A tryptophan on a β-strand, flanked by proline, leucine and aspartate side chains, marks the site considered here on 8-oxo-dGTP diphosphatase from an unclassified gammaproteobacterium. The binder is a helical miniprotein of 74 residues. All structures and outcomes below come from computer prediction, and none from experiment.

Target sequence: MHSRLHVVAGVIHNRCRDLVLVARRLPGSHLAGLWEFPGGKLHPGEDPLCGLIRELLEEINIEVTVARPLILIDHDYQEKSITLDVWSVEEWTGDYEGREGQELKWLAVDSLDPREFPAADRQVIAMLRKPILSQG

Starting binder: MSKENKLFAILYLLALYAGIPVDIKEIKELVRNGKLEEYIEKAIEKIRENPDLSEEEKEEVIKEIEELYEEYKQ

Structure prediction before any mutation:
Amino acid sequence: MHSRLHVVAGVIHNRCRDLVLVARRLPGSHLAGLWEFPGGKLHPGEDPLCGLIRELLEEINIEVTVARPLILIDHDYQEKSITLDVWSVEEWTGDYEGREGQELKWLAVDSLDPREFPAADRQVIAMLRKPILSQG
Amino acid sequence: MSKENKLFAILYLLALYAGIPVDIKEIKELVRNGKLEEYIEKAIEKIRENPDLSEEEKEEVIKEIEELYEEYKQ
Repeated sequence: MHSRLHVVAGVIHNRCRDLVLVARRLPGSHLAGLWEFPGGKLHPGEDPLCGLIRELLEEINIEVTVARPLILIDHDYQEKSITLDVWSVEEWTGDYEGREGQELKWLAVDSLDPREFPAADRQVIAMLRKPILSQG
Repeated sequence: MSKENKLFAILYLLALYAGIPVDIKEIKELVRNGKLEEYIEKAIEKIRENPDLSEEEKEEVIKEIEELYEEYKQ
């Protein structure tokens, strides 16, 4: 029996809202070399919003100022199960950088190639690409 | 749980169930001006009006928000 990990991630928008920020997974990690939406595991008992704020500051040096929940995704990998708790990061400050050495890249939603992302993250891409009426 | 963590837990529930974005600057201003309680009460009303929630879900989440806020005030 394995427990389900709660992982938070941010879809981080630029000021014009036409690009999102993605990070390259570090060598030695699971699925190394793929892209991902920045984030990480919650600490035991940590509130998801607190965890999102902490992870984005620690990993990419941004301070979240406005965010909203976007989608919750349950995904079962061969060796672990996760709940991916995805937030839209609407406003933020700071000089973003990959503080763990990860490469960062701004991409238009139409430029996100699902084959370059982990399986759980592909559902996020699919949601971001839905027609305007579906997104509201 | 620290006072700040209780506040963030409340904000998370409001964002999830009332659909209210979390604006950190706005929240700090509400706390400073003594308007946080009014803000939470208005957000609870939005939860009560949320058509995507069952009545049981509304009752459970509103109770949790109210309990967190009572603890936050102390």

The binder's first helix lies across the target's Pro48, Leu49, Cys50, Pro69 and Trp87, and the following loop runs beside the strand from Thr65 to Arg68. Each mutant is made from, and compared with, the best design so far, called the parent sequence. Edited residues always belong to the binder.

The first mutant changes Pro21 to Ala in the loop, where the proline rests against the target's Arg68. Per the model, this probably enhances recognition of the target greatly, and the mutant becomes the parent sequence. Alanine keeps the Arg68 contact, while the binder's Leu16 reaches the target's Leu72 and the backbone of its Gly19 hydrogen-bonds to Arg68. The loop may settle differently, an effect that could depend on the surrounding sequence.

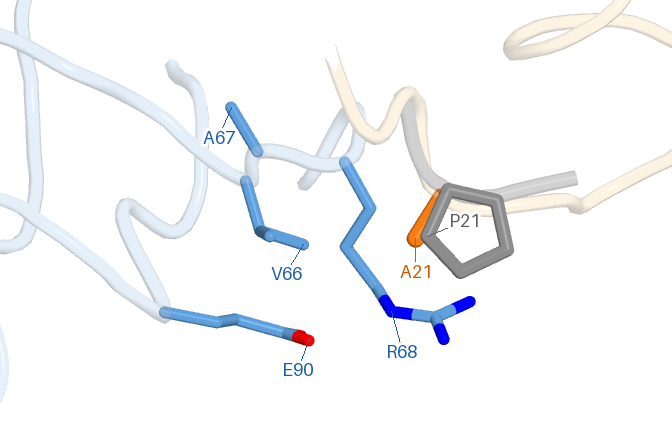
Pro21 to Ala near the target's Arg68, with the old side chain gray, the new one orange and target residues blue. Each close-up shows one of several predicted models, with close polar atoms joined by dashes; the description keeps to bonds found in a majority of the models.

The next mutant combines Ala15 to Ser, Ile20 to Val and Ala21 to Leu. Ala15 sits against the target's Pro69 and Trp87, Ile20 grazes Arg68 and Pro69, and Ala21 meets Arg68. In the parent sequence, this set seems highly unfavorable to predicted binding, and it is dropped. Ser15 loses Trp87, Val20 has no lasting contact, and Leu21 adds the target's Val66; the newly gained Leu72 contact and Gly19 hydrogen bond disappear. A hydroxyl may suit the nonpolar patch at Trp87 poorly, but no single edit can be blamed.

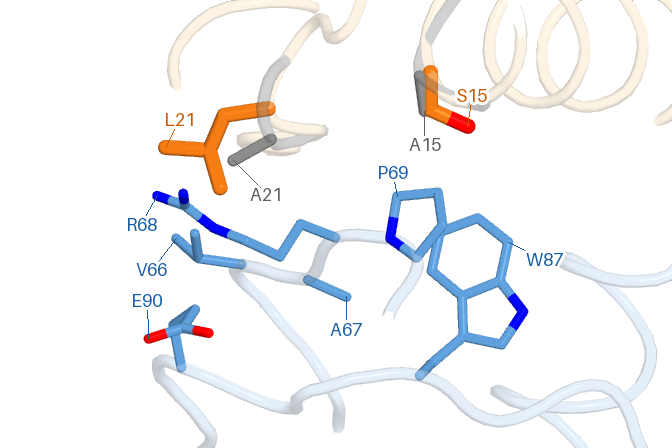
Ala21 to Leu and Ala15 to Ser, with the target's Val66, Arg68, Pro69 and Trp87.

Tyr12, in the first helix, lies against the target's Pro48 and Trp87 and hydrogen-bonds to Asp85. The edit is Tyr12 to Met. This form is predicted to grip the target far less tightly and is discarded. The model cannot place it reliably, so its contacts are unknown. Methionine offers neither a flat ring nor a hydroxyl, and both may matter here.

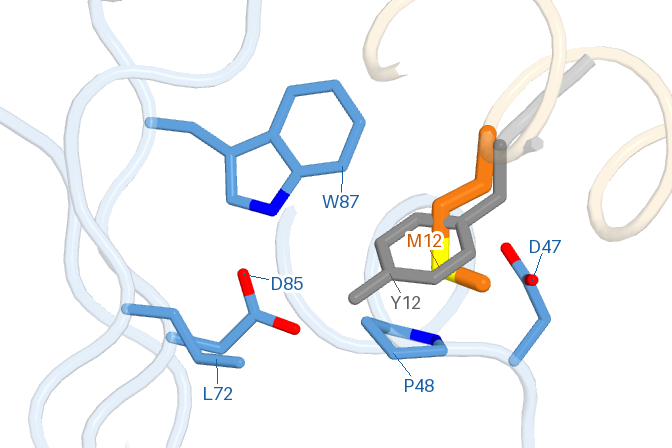
Tyr12 to Met, with the target's Pro48, Asp85 and Trp87.

Another mutant changes Tyr12 to Ile, replacing the same partner of Pro48, Asp85 and Trp87 with a branched side chain. Per the model, this probably impairs recognition severely, and tyrosine stays. Again no dependable bound arrangement emerges, suggesting that hydrophobicity alone cannot fill this position.

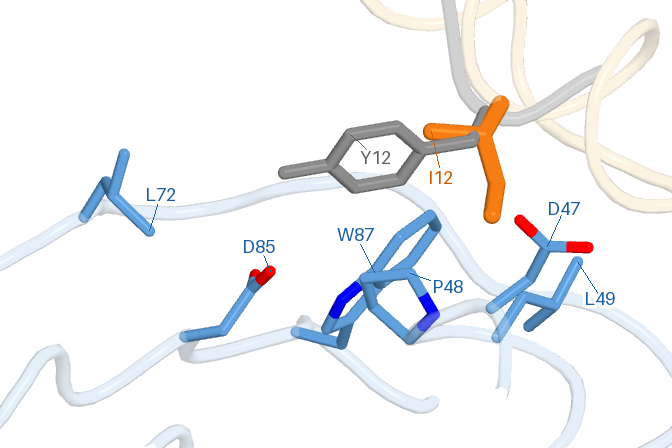
Tyr12 to Ile, with the target's Pro48, Leu49, Asp85 and Trp87.

One helical turn earlier, Phe8 touches the target's Asp47, Leu49 and Cys50. Here the edit is Phe8 to Met. It appears favorable to predicted binding and enters the parent sequence. Methionine keeps Leu49 and Cys50 but gives up Asp47. A flexible nonpolar chain may fit this surface better than a rigid ring crowded beside a carboxylate.

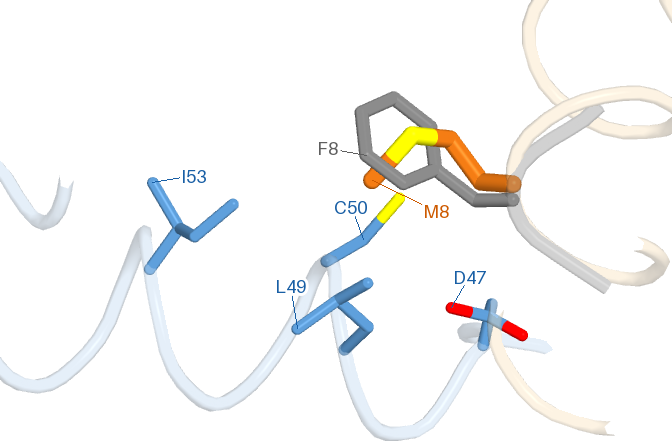
Phe8 to Met, with the target's Asp47, Leu49, Cys50 and Ile53.

Ala9 to Gly, Leu11 to Phe and Leu16 to Gln come together in the first helix. Ala9 brushes the target's Asp47, Leu11 brushes Leu49, and Leu16 leans on Leu72. This form is expected to grip the target more tightly, and all three edits are carried forward. The Gly9 backbone hydrogen-bonds to Asp47, Phe11 still only brushes Leu49, and Gln16 lies against Pro69. The binder's Asn5 now touches Asp47 and hydrogen-bonds to the backbone of Gly45 and Asp47. Losing a methyl group at position 9 may let the helix approach that target loop, although the credit cannot be divided among the edits.

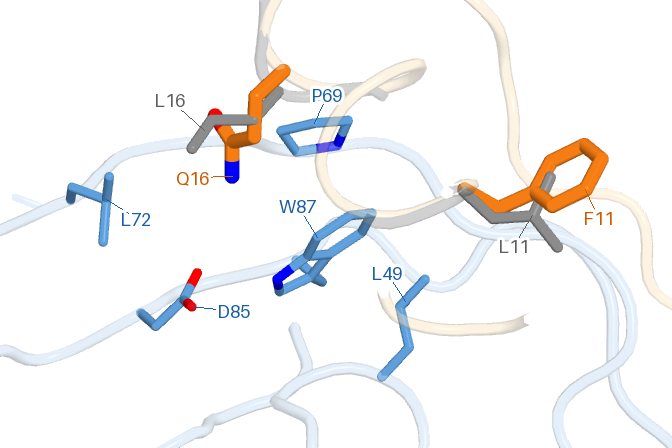
Leu16 to Gln and Leu11 to Phe, with the target's Leu49, Pro69 and Leu72.

The following mutant carries Phe11 to Pro, Lys42 to Asn and Glu45 to Gln. Phe11 skims the target's Leu49, while the other two, in the third helix, make no lasting target contact. Per the model, the combination probably impairs recognition, and it is set aside. Contacts at the edited positions are unchanged. Elsewhere, the binder's Val22 loses Trp87, although Gln16 and Gly19 form hydrogen bonds to Asp85 and Arg68, and Ile24 reaches Ile53. Proline may distort the first helix, but its effect is not isolated.

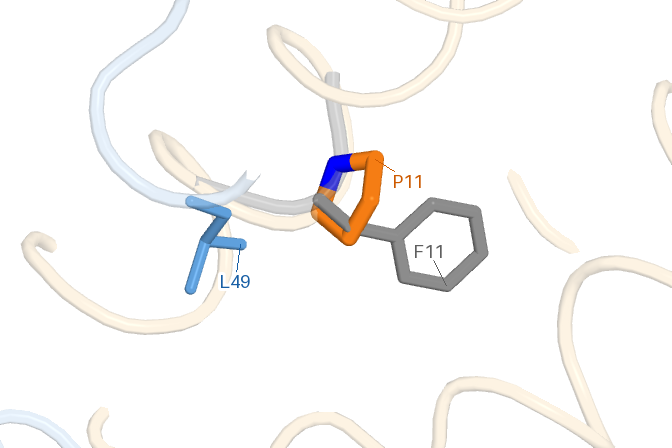
Phe11 to Pro beside the target's Leu49.

Phe11 to Gly, made alone, removes the side chain that skims Leu49. This seems unfavorable to predicted binding, so the parent sequence keeps phenylalanine. Glycine remains in faint contact with Leu49, and the contacts do not explain the loss. Position 11 may help support the binder's helix, which glycine and proline both tend to do poorly.

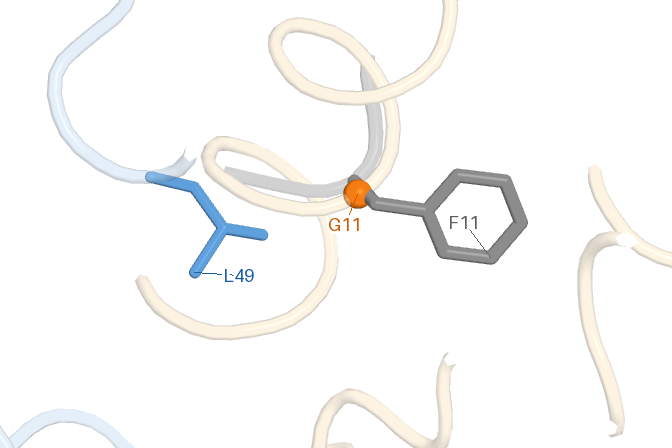
Phe11 to Gly beside the target's Leu49.

Next come Gly19 to Asp, Glu37 to Lys and Lys42 to Asn. Gly19, in the loop, just reaches the target's Arg68; the other two are third-helix residues with no steady partner on the target. This form is predicted to grip about as tightly as the parent sequence, which is retained. Asp19 forms a salt bridge with Arg68, while Lys37 and Asn42 stay out of the interface. The charge pair brings no net gain in this combination.

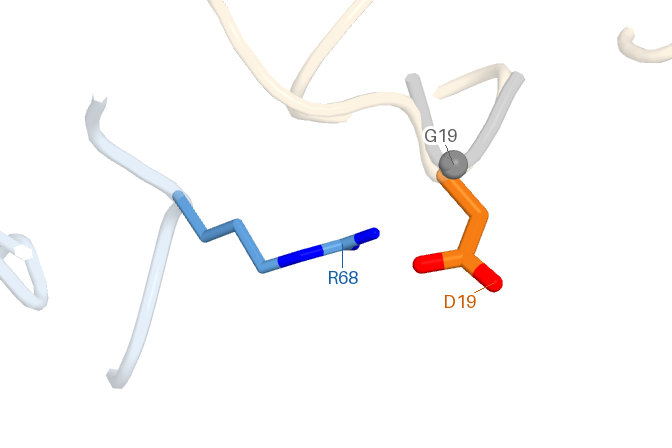
Gly19 to Asp beside the target's Arg68.

Asn5 lies against the target's Glu46 and Asp47 and hydrogen-bonds to the backbone of Gly45 and Asp47. The edit is Asn5 to Glu. Per the model, it probably leaves recognition intact, and it is not adopted. Glutamate loses the hydrogen bonds and only grazes Asp47 and Cys50. Those bonds seem to contribute little, perhaps because water can replace them.

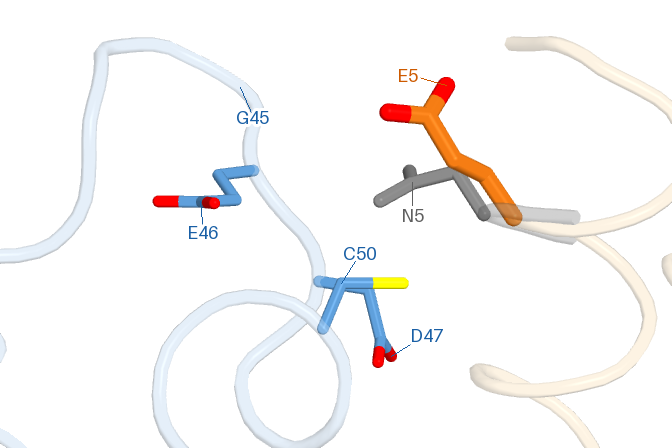
Asn5 to Glu, with the target's Gly45, Glu46, Asp47 and Cys50.

Ile20 to Leu alters a loop residue that now has no consistent target contact. The edit appears inconsequential for predicted binding, and isoleucine stays. Leucine makes only glancing contact with the target's Pro69, presumably too little to matter.

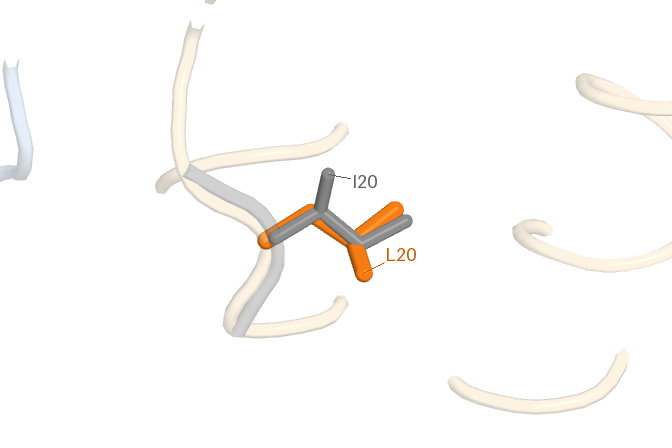
Ile20 to Leu, with no target residue near enough to be drawn.

Glu64 to Arg reverses a charge in the fourth helix, at a position with no steady target contact. This form is expected to grip just as tightly, and the parent sequence is unchanged. Arginine also finds no partner, which likely explains the indifference.

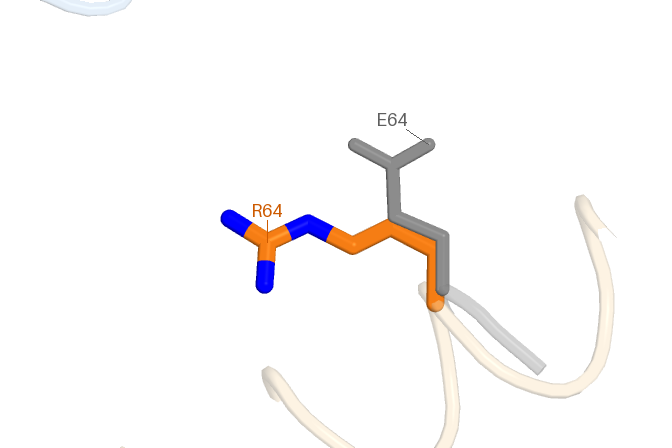
Glu64 to Arg, with no target residue within drawing range.

Gly19 to Asp is now made alone, at the loop position that just reaches Arg68. Per the model, it probably leaves recognition as it was, and glycine is kept. The salt bridge with the target's Arg68 forms again. The cost of drawing the charges out of water may cancel their attraction.

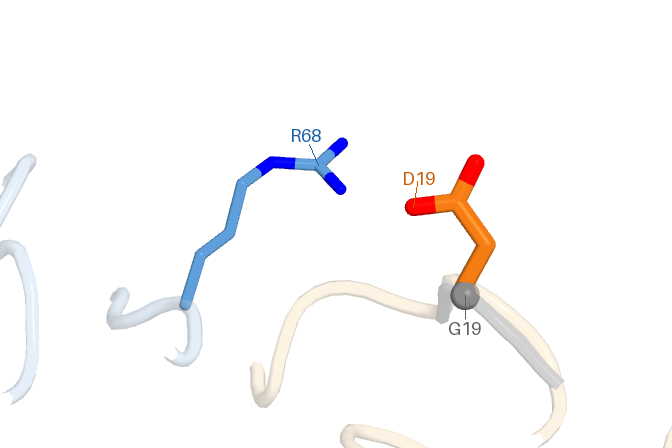
The single edit Gly19 to Asp, with the target's Arg68.

Asp23 to Pro changes a loop residue that rests on the target's Val66. It seems unfavorable to predicted binding and is not kept. Proline loses Val66 and only brushes Thr65, while the binder's Met8 gains Asp47, Gly19 bonds to Arg68, and Ile24 gains Ile53. Its neighbors Val22 and Ile24 form backbone hydrogen bonds with the target's Ala67 and Thr65, and the rigid ring may strain this pairing.

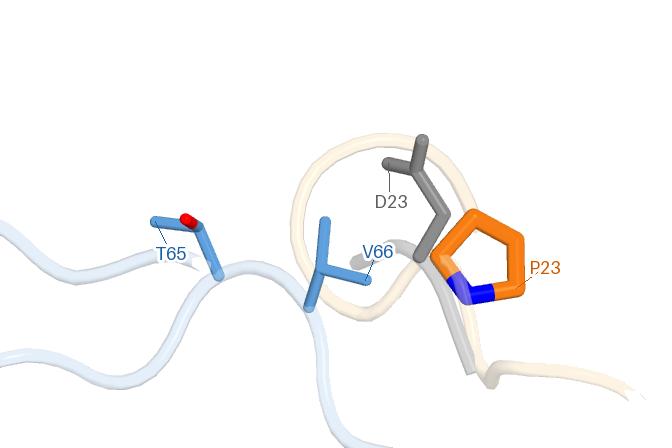
Asp23 to Pro, with the target's Thr65 and Val66.

Ile24, at the start of the second helix, both lies against the target's Thr65 and pairs with its backbone. The edit is Ile24 to Gln. This form is predicted to grip far less tightly and is discarded. No reliable complex is obtained. A polar amide may be unsuited to the nonpolar surroundings near the target's Ile53 and Val64.

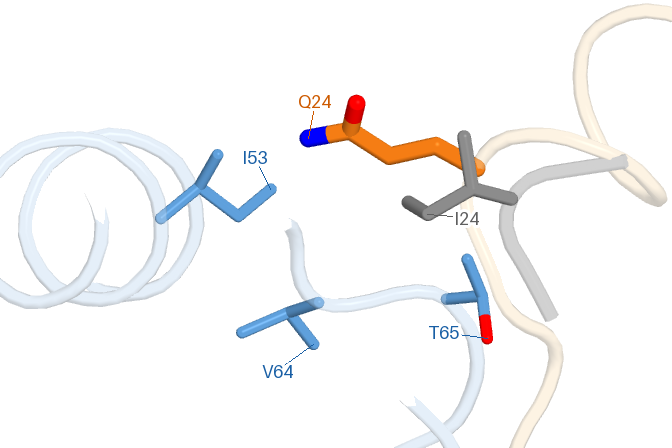
Ile24 to Gln, overlaid on the parent's pose, with the target's Ile53, Val64 and Thr65.

Ala21 to Val enlarges the side chain that meets the target's Arg68. Per the model, this probably leaves recognition intact, and alanine remains. Valine lightly touches Val66, Ala67 and Arg68, suggesting there is room for it but little to gain.

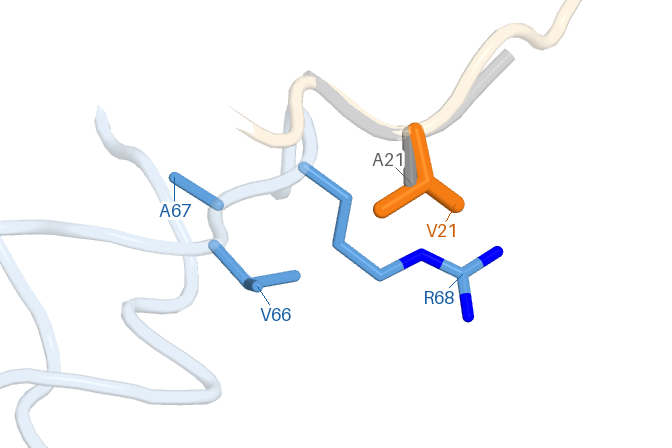
Ala21 to Val, with the target's Val66, Ala67 and Arg68.

Ala21 to Pro restores the original residue at the same contact with Arg68. The reversal appears inconsequential for predicted binding, so the parent sequence stands. Proline rests on Arg68 as before. The large early benefit of alanine thus seems to depend on context; the intervening helix edits may have made it redundant, though the contacts do not show how.

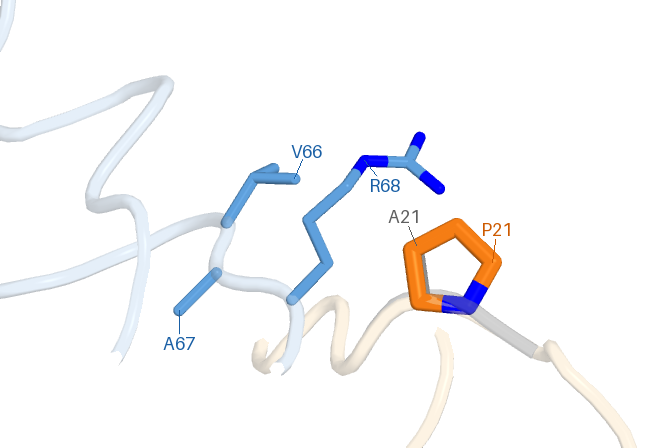
Ala21 to Pro, with the target's Val66, Ala67 and Arg68.

Ile24 to Ala shortens the residue that lies against and pairs with the target's Thr65. This form is expected to grip far less tightly, and isoleucine is retained. As with glutamine, the model finds no trustworthy placement. Both replacements could in principle make the backbone hydrogen bond, so nonpolar bulk is probably needed to hold this segment in place.

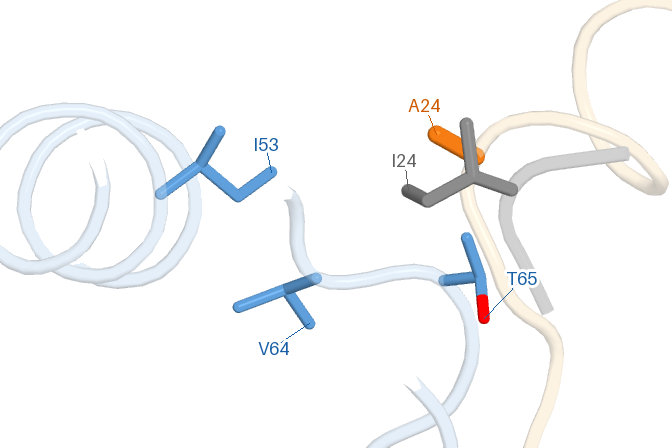
Ile24 to Ala, overlaid on the parent's pose, with the target's Ile53, Val64 and Thr65.

Another mutant joins Glu4 to Ala, Tyr12 to Gln and Val22 to Ala. Glu4 grazes the target's Cys50. Tyr12 now touches Pro48, Leu49, Asp85 and Trp87, with its hydrogen bond to Asp85, and Val22 touches Leu49 and Trp87 while pairing with the Ala67 backbone. Per the model, the set probably impairs recognition severely, and it is dropped. Ala4 still grazes Cys50, Gln12 keeps only Trp87, and Ala22 loses Trp87 but holds its other contacts; the binder's Ile24 gains Ile53. Losing tyrosine is a likely cause, given the earlier single edits, but the other changes may contribute.

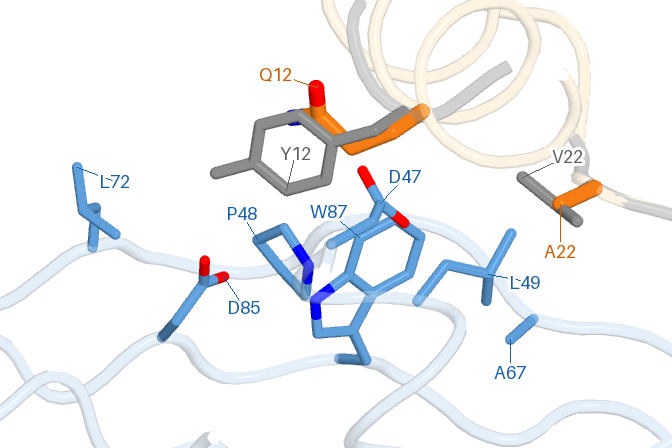
Tyr12 to Gln and Val22 to Ala, with the target's Pro48, Leu49, Ala67, Asp85 and Trp87.

The best design overall carries Phe8 to Met, Ala9 to Gly, Leu11 to Phe, Leu16 to Gln and Pro21 to Ala. Its interface is modelled with confidence, and it is predicted to bind far better than the starting design.

Final binder: MSKENKLMGIFYLLAQYAGIAVDIKEIKELVRNGKLEEYIEKAIEKIRENPDLSEEEKEEVIKEIEELYEEYKQ

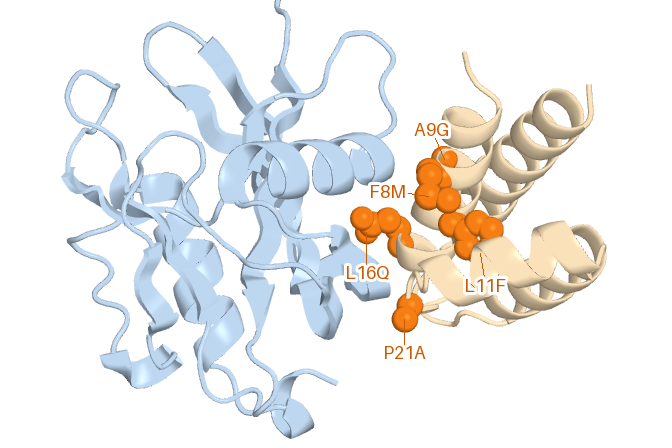
The final complex, with the target pale blue, the binder pale orange and side chains that differ from the start as orange spheres.

For this target, the predictions favor a binder anchored at positions 12 and 24. Position 12 calls for tyrosine, whose ring covers the target's Pro48, Leu49 and Trp87 while its hydroxyl can reach Asp85. Position 24 calls for a bulky nonpolar residue such as isoleucine, with its backbone paired to Thr65. Around these anchors, the favored design places flexible methionine at position 8 against Leu49 and Cys50, and glycine at position 9 beside Asp47. It also keeps Ala15 and Val22 against Trp87, although these two and Gly9 are tested only in combinations.

The predictions argue against nonaromatic replacements at position 12, small or polar residues at 24, proline at 23, and glycine or probably proline at 11. Positions 5, 19, 20, 21 and 64 tolerate the single edits tried in the final background, and an added salt bridge to Arg68 brings no predicted gain. What this site appears to reward most is close nonpolar fit around Trp87 and Leu49, together with well-supported backbone pairing along the strand from Thr65 to Ala67.